# Tuning a minibinder against a Nitrososphaerota DUF59 protein

The starting design is a 79-residue minibinder that lays its first and third helices against a DUF59 domain-containing protein from Nitrososphaerota.

Target sequence: MDKEKVLDQIWENLSYVIDPEVGVSILDLNLVQKLELSDDGTVNIEVRMTTPACPAMLAYQLANDVVEALKKVPEVKKINFKLLDHYMADQINEAIKESLEEKPA

Starting design: SPRAKGFRFMIRIQFELHKIDMGESEEEVMREVRRMIAEFVEQNPDEVLDYVEEYLREEGLEEVVEIVREERARKRRRQ

Predicted starting complex, target first:
């Protein structure tokens, strides 16, 4: 795989993910804290919340939008997602992990 | 897991309630919320429902917690 080209596509897709509280791309807000692509197509991504106390519905929506953006990249085979800095991060991360186990990339 | 299942259901309730903020009829939204809760209570064990109540309280949705408790009591009376 051409990792540089795939990473460019990943970043482009992530640029369209909007923070629902602010209405601005999560890239413009520097919310992506880690993005790693392995040769086997595994992505490790960590995303921070701008508003740690925002309603759980909005944080879950953001997490799901990130995962769906990554799924659109054919070379991405597995996604390890972690939401940082939210009061329900553990529950959101567990729910996202279970969702990915049901419908992988 | 019961914890994740309860959480996802609480999220579904929040999405439905948000329709009121988008201008949909409160009466119609609450009718659907009650239907969703009745169905979910019927199909899930107490462990999952305990998490649903916990998460709803954490989100400040006490009116919805009472609906869940009402449906759980109704289920117990049928058994």
């Amino acid at each position: 795989m051409d990792k540089e080209k795939v990473l460019d596509q990943i970043w482009e897709n992530l640029s369209y993910v909007i923070d629902p509280e602010v209405g601005v791309s999560i890239l413009d807000l520097n919310l992506v804290q880690k993005l790693e692509l392995s040769d086997d197509g595994t992505v490790n991504i960590e995303v921070r919340m701008t508003t740690p106390a925002c309603p759980a519905m909005l944080a879950y929506q953001l997490a799901n939008d990130v995962v769906e953006a990554l799924k659109k990249v054919p070379e991405v085979k597995k996604i390890n997602f972690k939401l940082l800095d939210h009061y329900m991060a553990d529950q959101i991360n567990e729910a996202i992990k279970e969702s990915l186990e049901e419908k992988p990339a | 897991s019961p914890r994740a299942k309860g959480f996802r259901f609480m999220i579904r309730i929040q999405f439905e309630l948000h329709k009121i903020d988008m201008g949909e009829s409160e009466e119609e939204v609450m009718r659907e919320v009650r239907r969703m809760i009745a169905e979910f209570v019927e199909q899930n064990p107490d462990e999952v429902l305990d998490y649903v109540e916990e998460y709803l309280r954490e989100e400040g949705l006490e009116e919805v917690v009472e609906i869940v408790r009402e449906e759980r009591a109704r289920k117990r009376r049928r058994q």

On binder helix 1, Phe7 sits among the target's Ala56, Tyr60, Met88, Gln91, Ile92 and Ala95, with Ile11 beside it. The binder's Ser1, Arg3 and Arg8 meet an acidic edge formed by target Glu94 and Glu98, while its Gln14, Phe15 and His18 gather around target Met57. From helix 3, Tyr55 and Glu59 reach the target loop carrying Tyr87 and Met88.

Every structure and binding outcome here is a prediction from modelling, not a measurement. Each mutant carries one or more swaps in the incumbent, the best binder so far.

## 1. Lysine in place of Tyr55

The binder's Tyr55 rests against target Met88 and Gln91. With lysine there, predicted affinity is far lower, and the starting design remains the incumbent. The mutant has no reliable modelled placement, so its contacts are unknown. A flexible, charged chain is probably a poor substitute for an aromatic ring over a methionine.

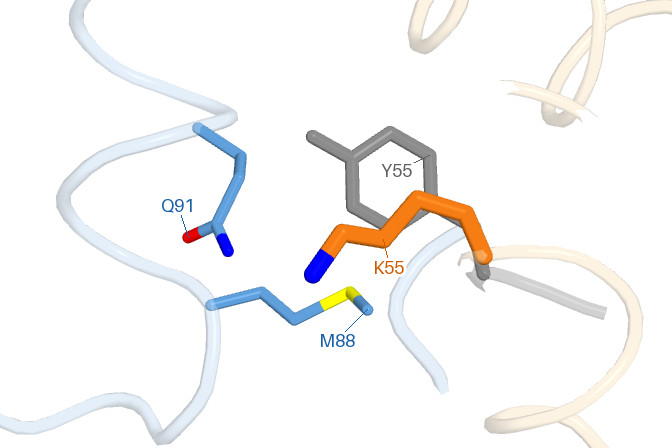
Lysine in place of Tyr55 near target Met88 and Gln91, with the old side chain gray, the new one orange and target residues blue. The close-ups each come from a single predicted structure, whose polar contacts are dashed; the text counts only contacts that most of the models share.

## 2. Leucine in place of both Phe7 and Glu59

Phe7 fills the target's largely hydrophobic central pocket, and Glu59 hydrogen bonds to target Tyr87. The modelled interaction gets much weaker, and both swaps are dropped. No trustworthy complex emerges. Leucine has neither the broad face of phenylalanine nor the hydrogen-bonding tip of glutamate, so either swap could be responsible.

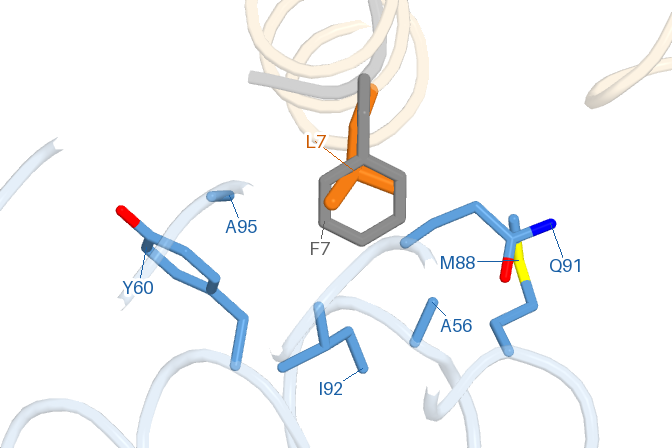
Leucine in place of Phe7, among target Ala56, Tyr60, Met88, Gln91, Ile92 and Ala95.

## 3. Alanine in place of Pro2

Pro2 begins binder helix 1 and has no lasting contact with the target. Predicted affinity is essentially unchanged, so the incumbent stays. Alanine does not engage the target either, which likely explains the indifference.

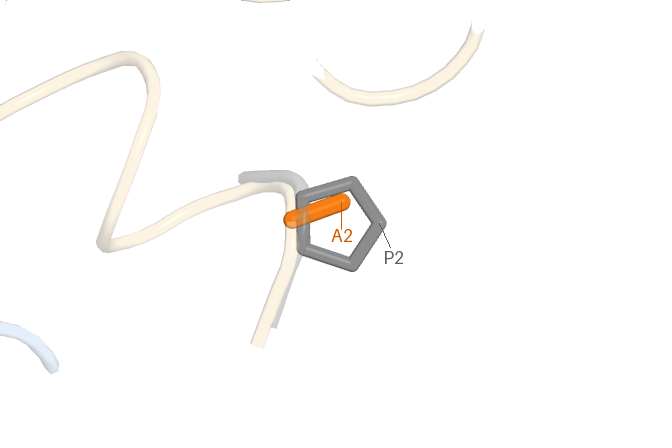
Alanine in place of Pro2, with no target residue near enough to draw.

## 4. Methionine in place of Glu58

Glu58, on binder helix 3, only grazes target Met88. The swap is computed to be favorable, and this mutant becomes the incumbent. Met58 now lies against target Met88, and a flexible nonpolar chain plausibly covers that greasy side chain better than a carboxylate, which prefers water.

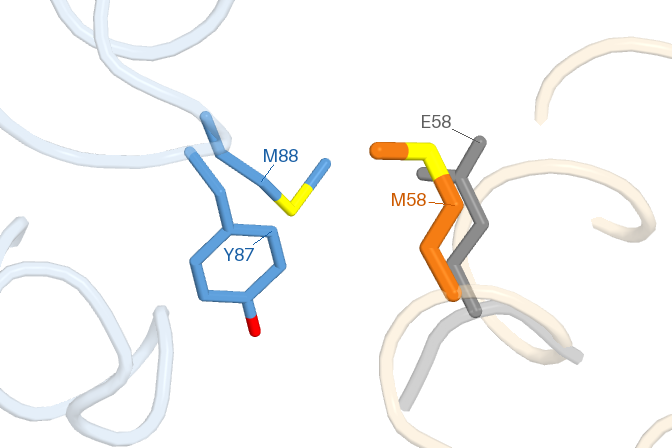
Methionine in place of Glu58, beside target Tyr87 and Met88.

## 5. Alanine in place of Arg8

The binder's Arg8 forms a salt bridge with target Glu98. Predicted affinity is lower with alanine, so arginine stays. Ala8 makes no consistent contact, although binder Phe7 picks up one with target Ala56. The likely cost is giving up a long side chain's interaction with nothing at that position to replace it.

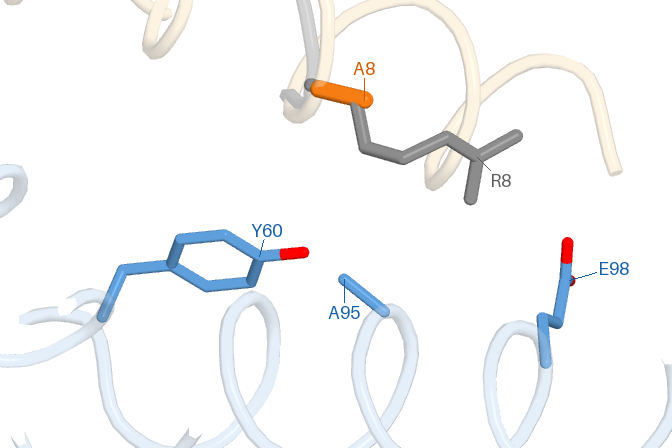
Alanine in place of Arg8, near target Tyr60, Ala95 and Glu98.

## 6. Lysine in place of Arg3, isoleucine in place of His18

On helix 1, Arg3 lies along target Glu94 in a salt bridge, and His18 touches target Met57. Together the swaps weaken the modelled interaction, and neither is kept.

Lys3 and Ile18 only brush those partners. Binder Ile11 gains contact with Met57, but binder Gln14 loses its hydrogen bond to that residue's backbone. Keeping the positive charge does not preserve the salt bridge here, perhaps because lysine is shorter, though the penalty cannot be assigned to either swap alone.

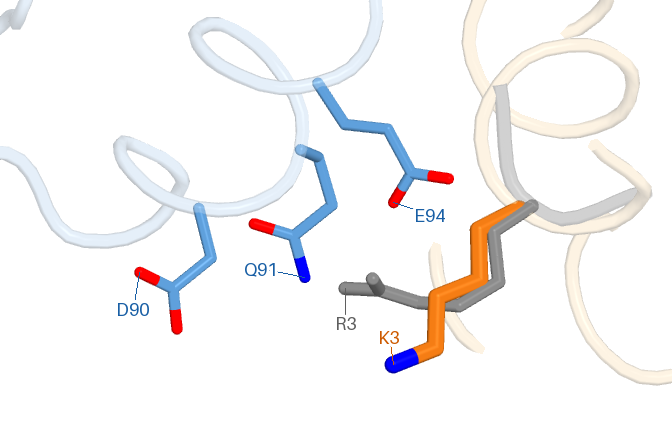
Lysine in place of Arg3, near target Asp90, Gln91 and Glu94.

## 7. Lysine in place of Glu59

In the incumbent, Glu59 nestles against target Ala56, Tyr87 and Met88, hydrogen bonding to Tyr87 and the Ala56 backbone. The charge reversal is computed to be strongly unfavorable and is discarded. No dependable bound arrangement is found. The site probably needs a hydrogen-bond acceptor, a role lysine's ammonium group cannot fill.

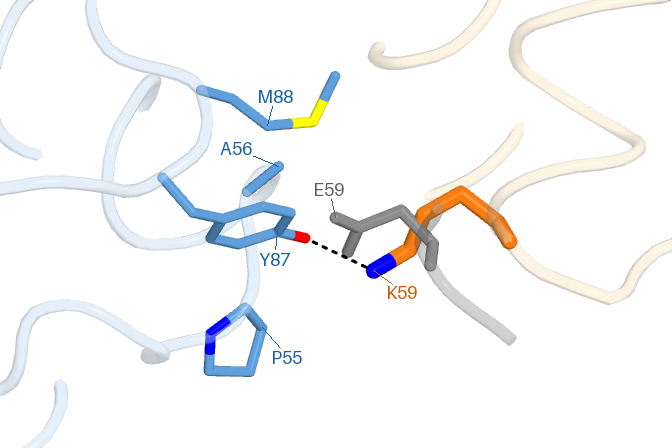
Lysine in place of Glu59, with target Pro55, Ala56, Tyr87 and Met88.

## 8. Isoleucine in place of Phe7, valine in place of Met58

The incumbent's Phe7 contacts target Tyr60, Met88, Gln91, Ile92 and Ala95, while its Met58 covers Met88. Predicted affinity falls sharply, and the incumbent stands.

Ile7 reaches only Met88 and Gln91, and Val58 meets target Tyr87 instead of Met88. Binder Met10 also loses its contact with Met88, while binder Arg8 gains a hydrogen bond to the Ala95 backbone. The shorter, branched side chains seem to leave the hydrophobic center underfilled, though their separate effects are unknown.

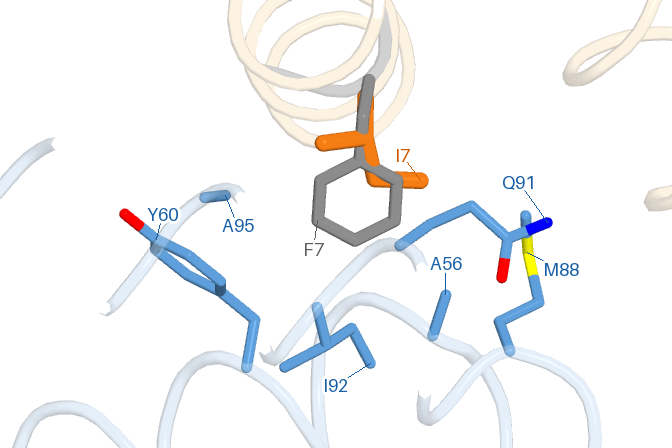
Isoleucine in place of Phe7, among target Ala56, Tyr60, Met88, Gln91, Ile92 and Ala95.

## 9. Tyrosine in place of Phe7, phenylalanine in place of Gln14

Binder Phe7 occupies the central pocket, and binder Gln14 leans on target Met57 and hydrogen bonds to its backbone. This pair makes the modelled interaction far weaker and is set aside. The mutant cannot be placed with any certainty. Tyrosine may push a hydroxyl into a snug nonpolar space, and phenylalanine cannot reproduce glutamine's hydrogen bond; either or both could matter.

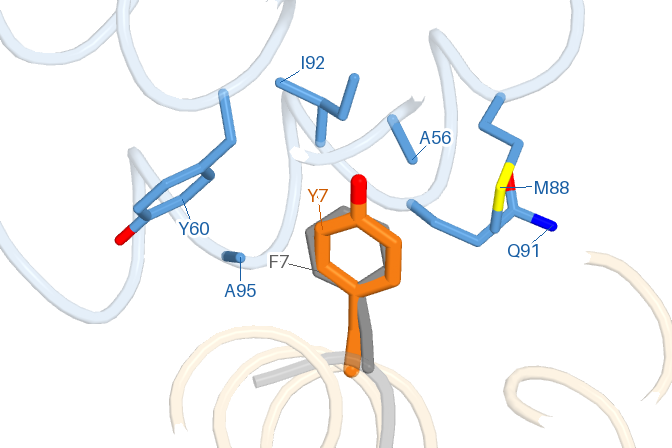
Tyrosine in place of Phe7, among target Ala56, Tyr60, Met88, Gln91, Ile92 and Ala95.

## 10. Methionine in place of Ile11

Ile11 sits one turn from Phe7 on the binder, against target Ala56 and Tyr60. Methionine gives much lower predicted affinity, so isoleucine remains. There is no credible complex to inspect. Both residues are hydrophobic, which points to shape: the longer chain may not fit where the helix approaches the target.

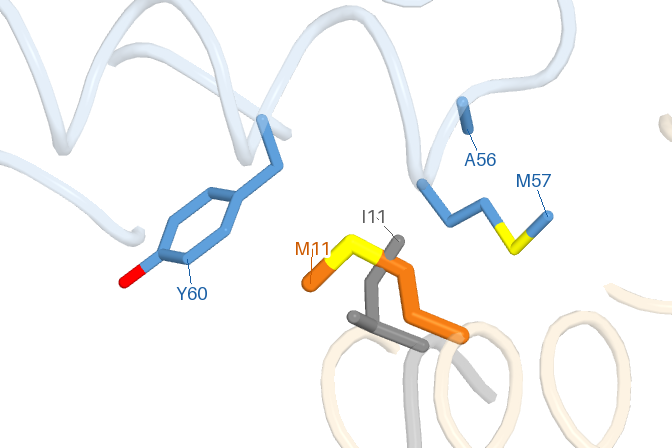
Methionine in place of Ile11, near target Ala56, Met57 and Tyr60.

## 11. Methionine in place of Arg8, arginine in place of Phe15

On helix 1, Arg8 pairs with target Glu98, and Phe15 rests on target Met57. The modelled interaction gets stronger, and both swaps join Met58 in the new incumbent.

Met8 trades the salt bridge for nonpolar contact with target Tyr60 and Ala95, while binder Phe7 loses touch with Tyr60. Arg15 still lies against Met57. Unlike alanine, methionine may compensate for the lost charge pair by covering hydrophobic surface, but Arg15 could also account for the gain.

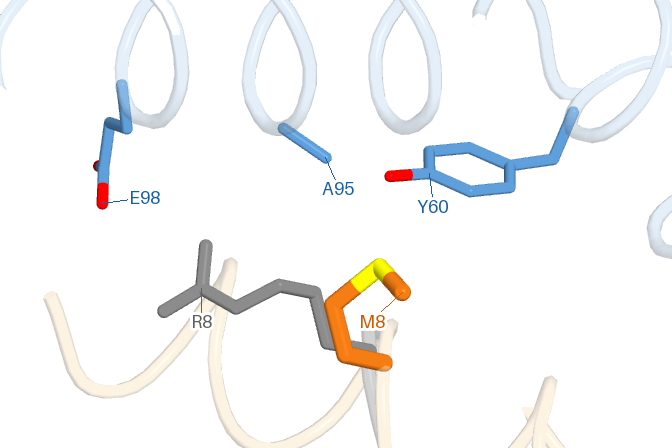
Methionine in place of Arg8, near target Tyr60, Ala95 and Glu98.

## 12. Threonine in place of Ala4

Early in helix 1, Ala4 makes only glancing contact with target Ala95 and Glu98. Predicted affinity is higher with threonine, and this mutant takes over as incumbent. Thr4 fits against both residues and hydrogen bonds to Glu98. Its methyl and hydroxyl groups appear well matched to a spot where nonpolar surface meets the acidic edge.

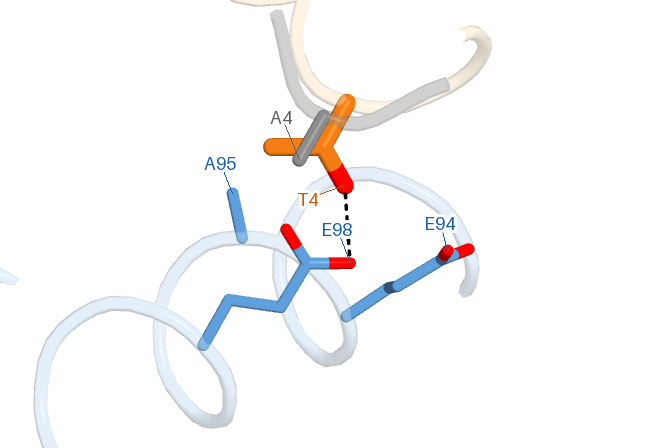
Threonine in place of Ala4, beside target Glu94, Ala95 and Glu98.

## 13. Valine in place of Ile11

The binder's Ile11 still contacts target Ala56 and Tyr60. Valine is computed to be roughly neutral and is not adopted. Val11 only skims target Met57 and Tyr60, so the contacts do not readily explain the tolerance. This position seems to accept a shorter branched chain more easily than methionine's longer one.

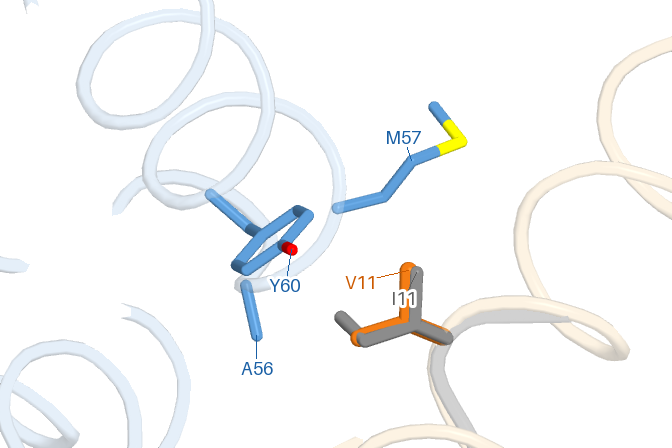
Valine in place of Ile11, near target Ala56, Met57 and Tyr60.

## 14. Serine in place of His18

Farther along helix 1, His18 lies against target Met57. The modelled interaction holds about steady, leaving the incumbent in place. Ser18 still touches Met57, and binder Ile11 now does too, suggesting that the histidine ring is dispensable.

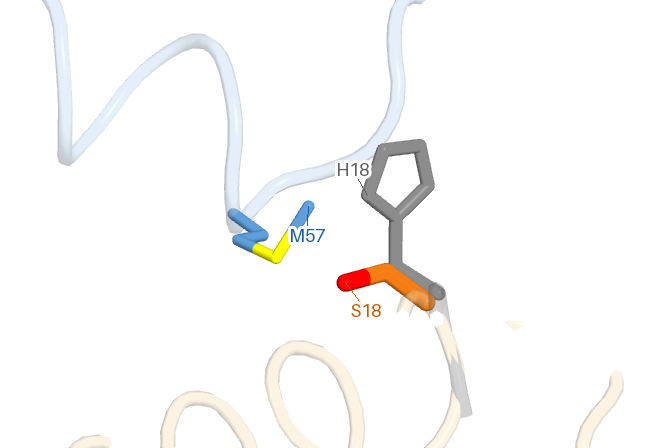
Serine in place of His18, beside target Met57.

## 15. Valine in place of Ile11, serine in place of His18

The incumbent's Ile11 meets target Ala56 and Tyr60, and its His18 meets target Met57. Shrinking both leaves predicted affinity about where it was, and the pair is not carried forward. Val11 settles against Met57, while Ser18 hardly reaches it. Contact with this flexible methionine may simply be redistributed.

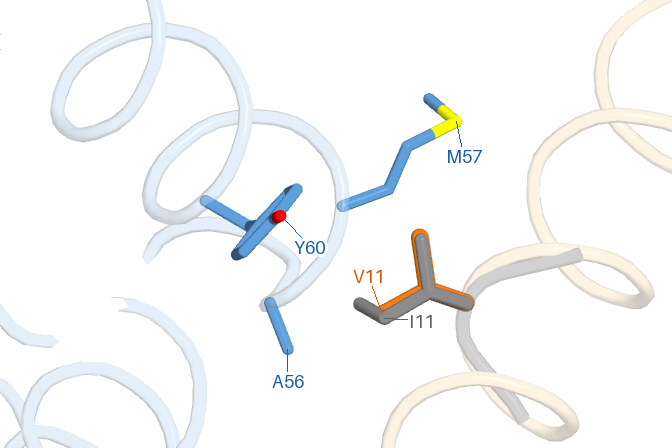
Valine in place of Ile11 in the double mutant, near target Ala56, Met57 and Tyr60.

## 16. Serine in place of Pro45

Pro45 lies in a binder loop without any persistent target contact. The swap makes no appreciable difference to computed binding, and proline stays. Ser45 also remains clear of the interface, presumably leaving little to gain or lose.

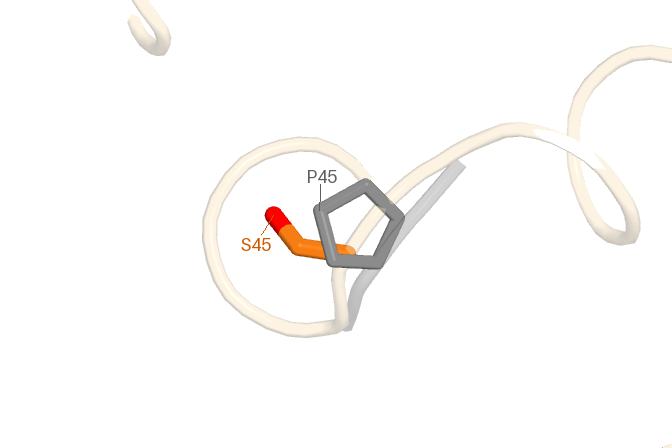
Serine in place of Pro45, with no target residue near enough to draw.

## The best design and what this target wants

The best design is mutant 12, with threonine in place of Ala4, methionine in place of Arg8, arginine in place of Phe15 and methionine in place of Glu58. Its predicted affinity is far higher than the starting design's, and its interface is modelled with confidence.

Final sequence: SPRTKGFMFMIRIQRELHKIDMGESEEEVMREVRRMIAEFVEQNPDEVLDYVEEYLRMEGLEEVVEIVREERARKRRRQ

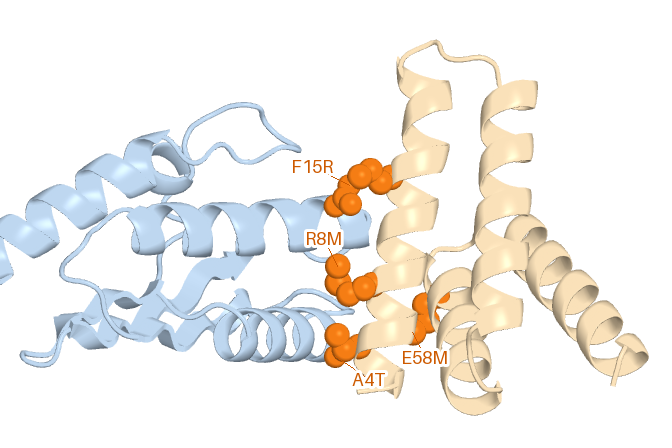
The whole final complex, with the target pale blue, the binder pale orange and side chains that differ from the start as orange spheres.

The predictions favor a well-filled hydrophobic center. Binder Phe7 occupies the pocket, and binder Met10, Tyr55 and Met58 surround target Met88. Position 11 suits a branched nonpolar residue, either isoleucine or valine. Methionine at position 8, against target Tyr60, is favored together with arginine at 15, against target Met57.

Around that center, they favor well-placed polar groups. Binder Glu59 bonds to target Tyr87 and the Ala56 backbone, and binder Gln14 to the target's Met57 backbone. The binder's Ser1, Arg3 and Thr4 engage the acidic edge, though among these only Thr4 has its benefit isolated. Binder position 2 tolerates alanine, and positions 18 and 45 tolerate serine.

The predictions argue against lysine at binder position 55 or 59, methionine at 11 and alanine at 8, as well as Lys3 combined with Ile18. Every mutant replacing Phe7 is computed to bind far more weakly, so phenylalanine is the prudent choice there, although each of those mutants also carries a second swap.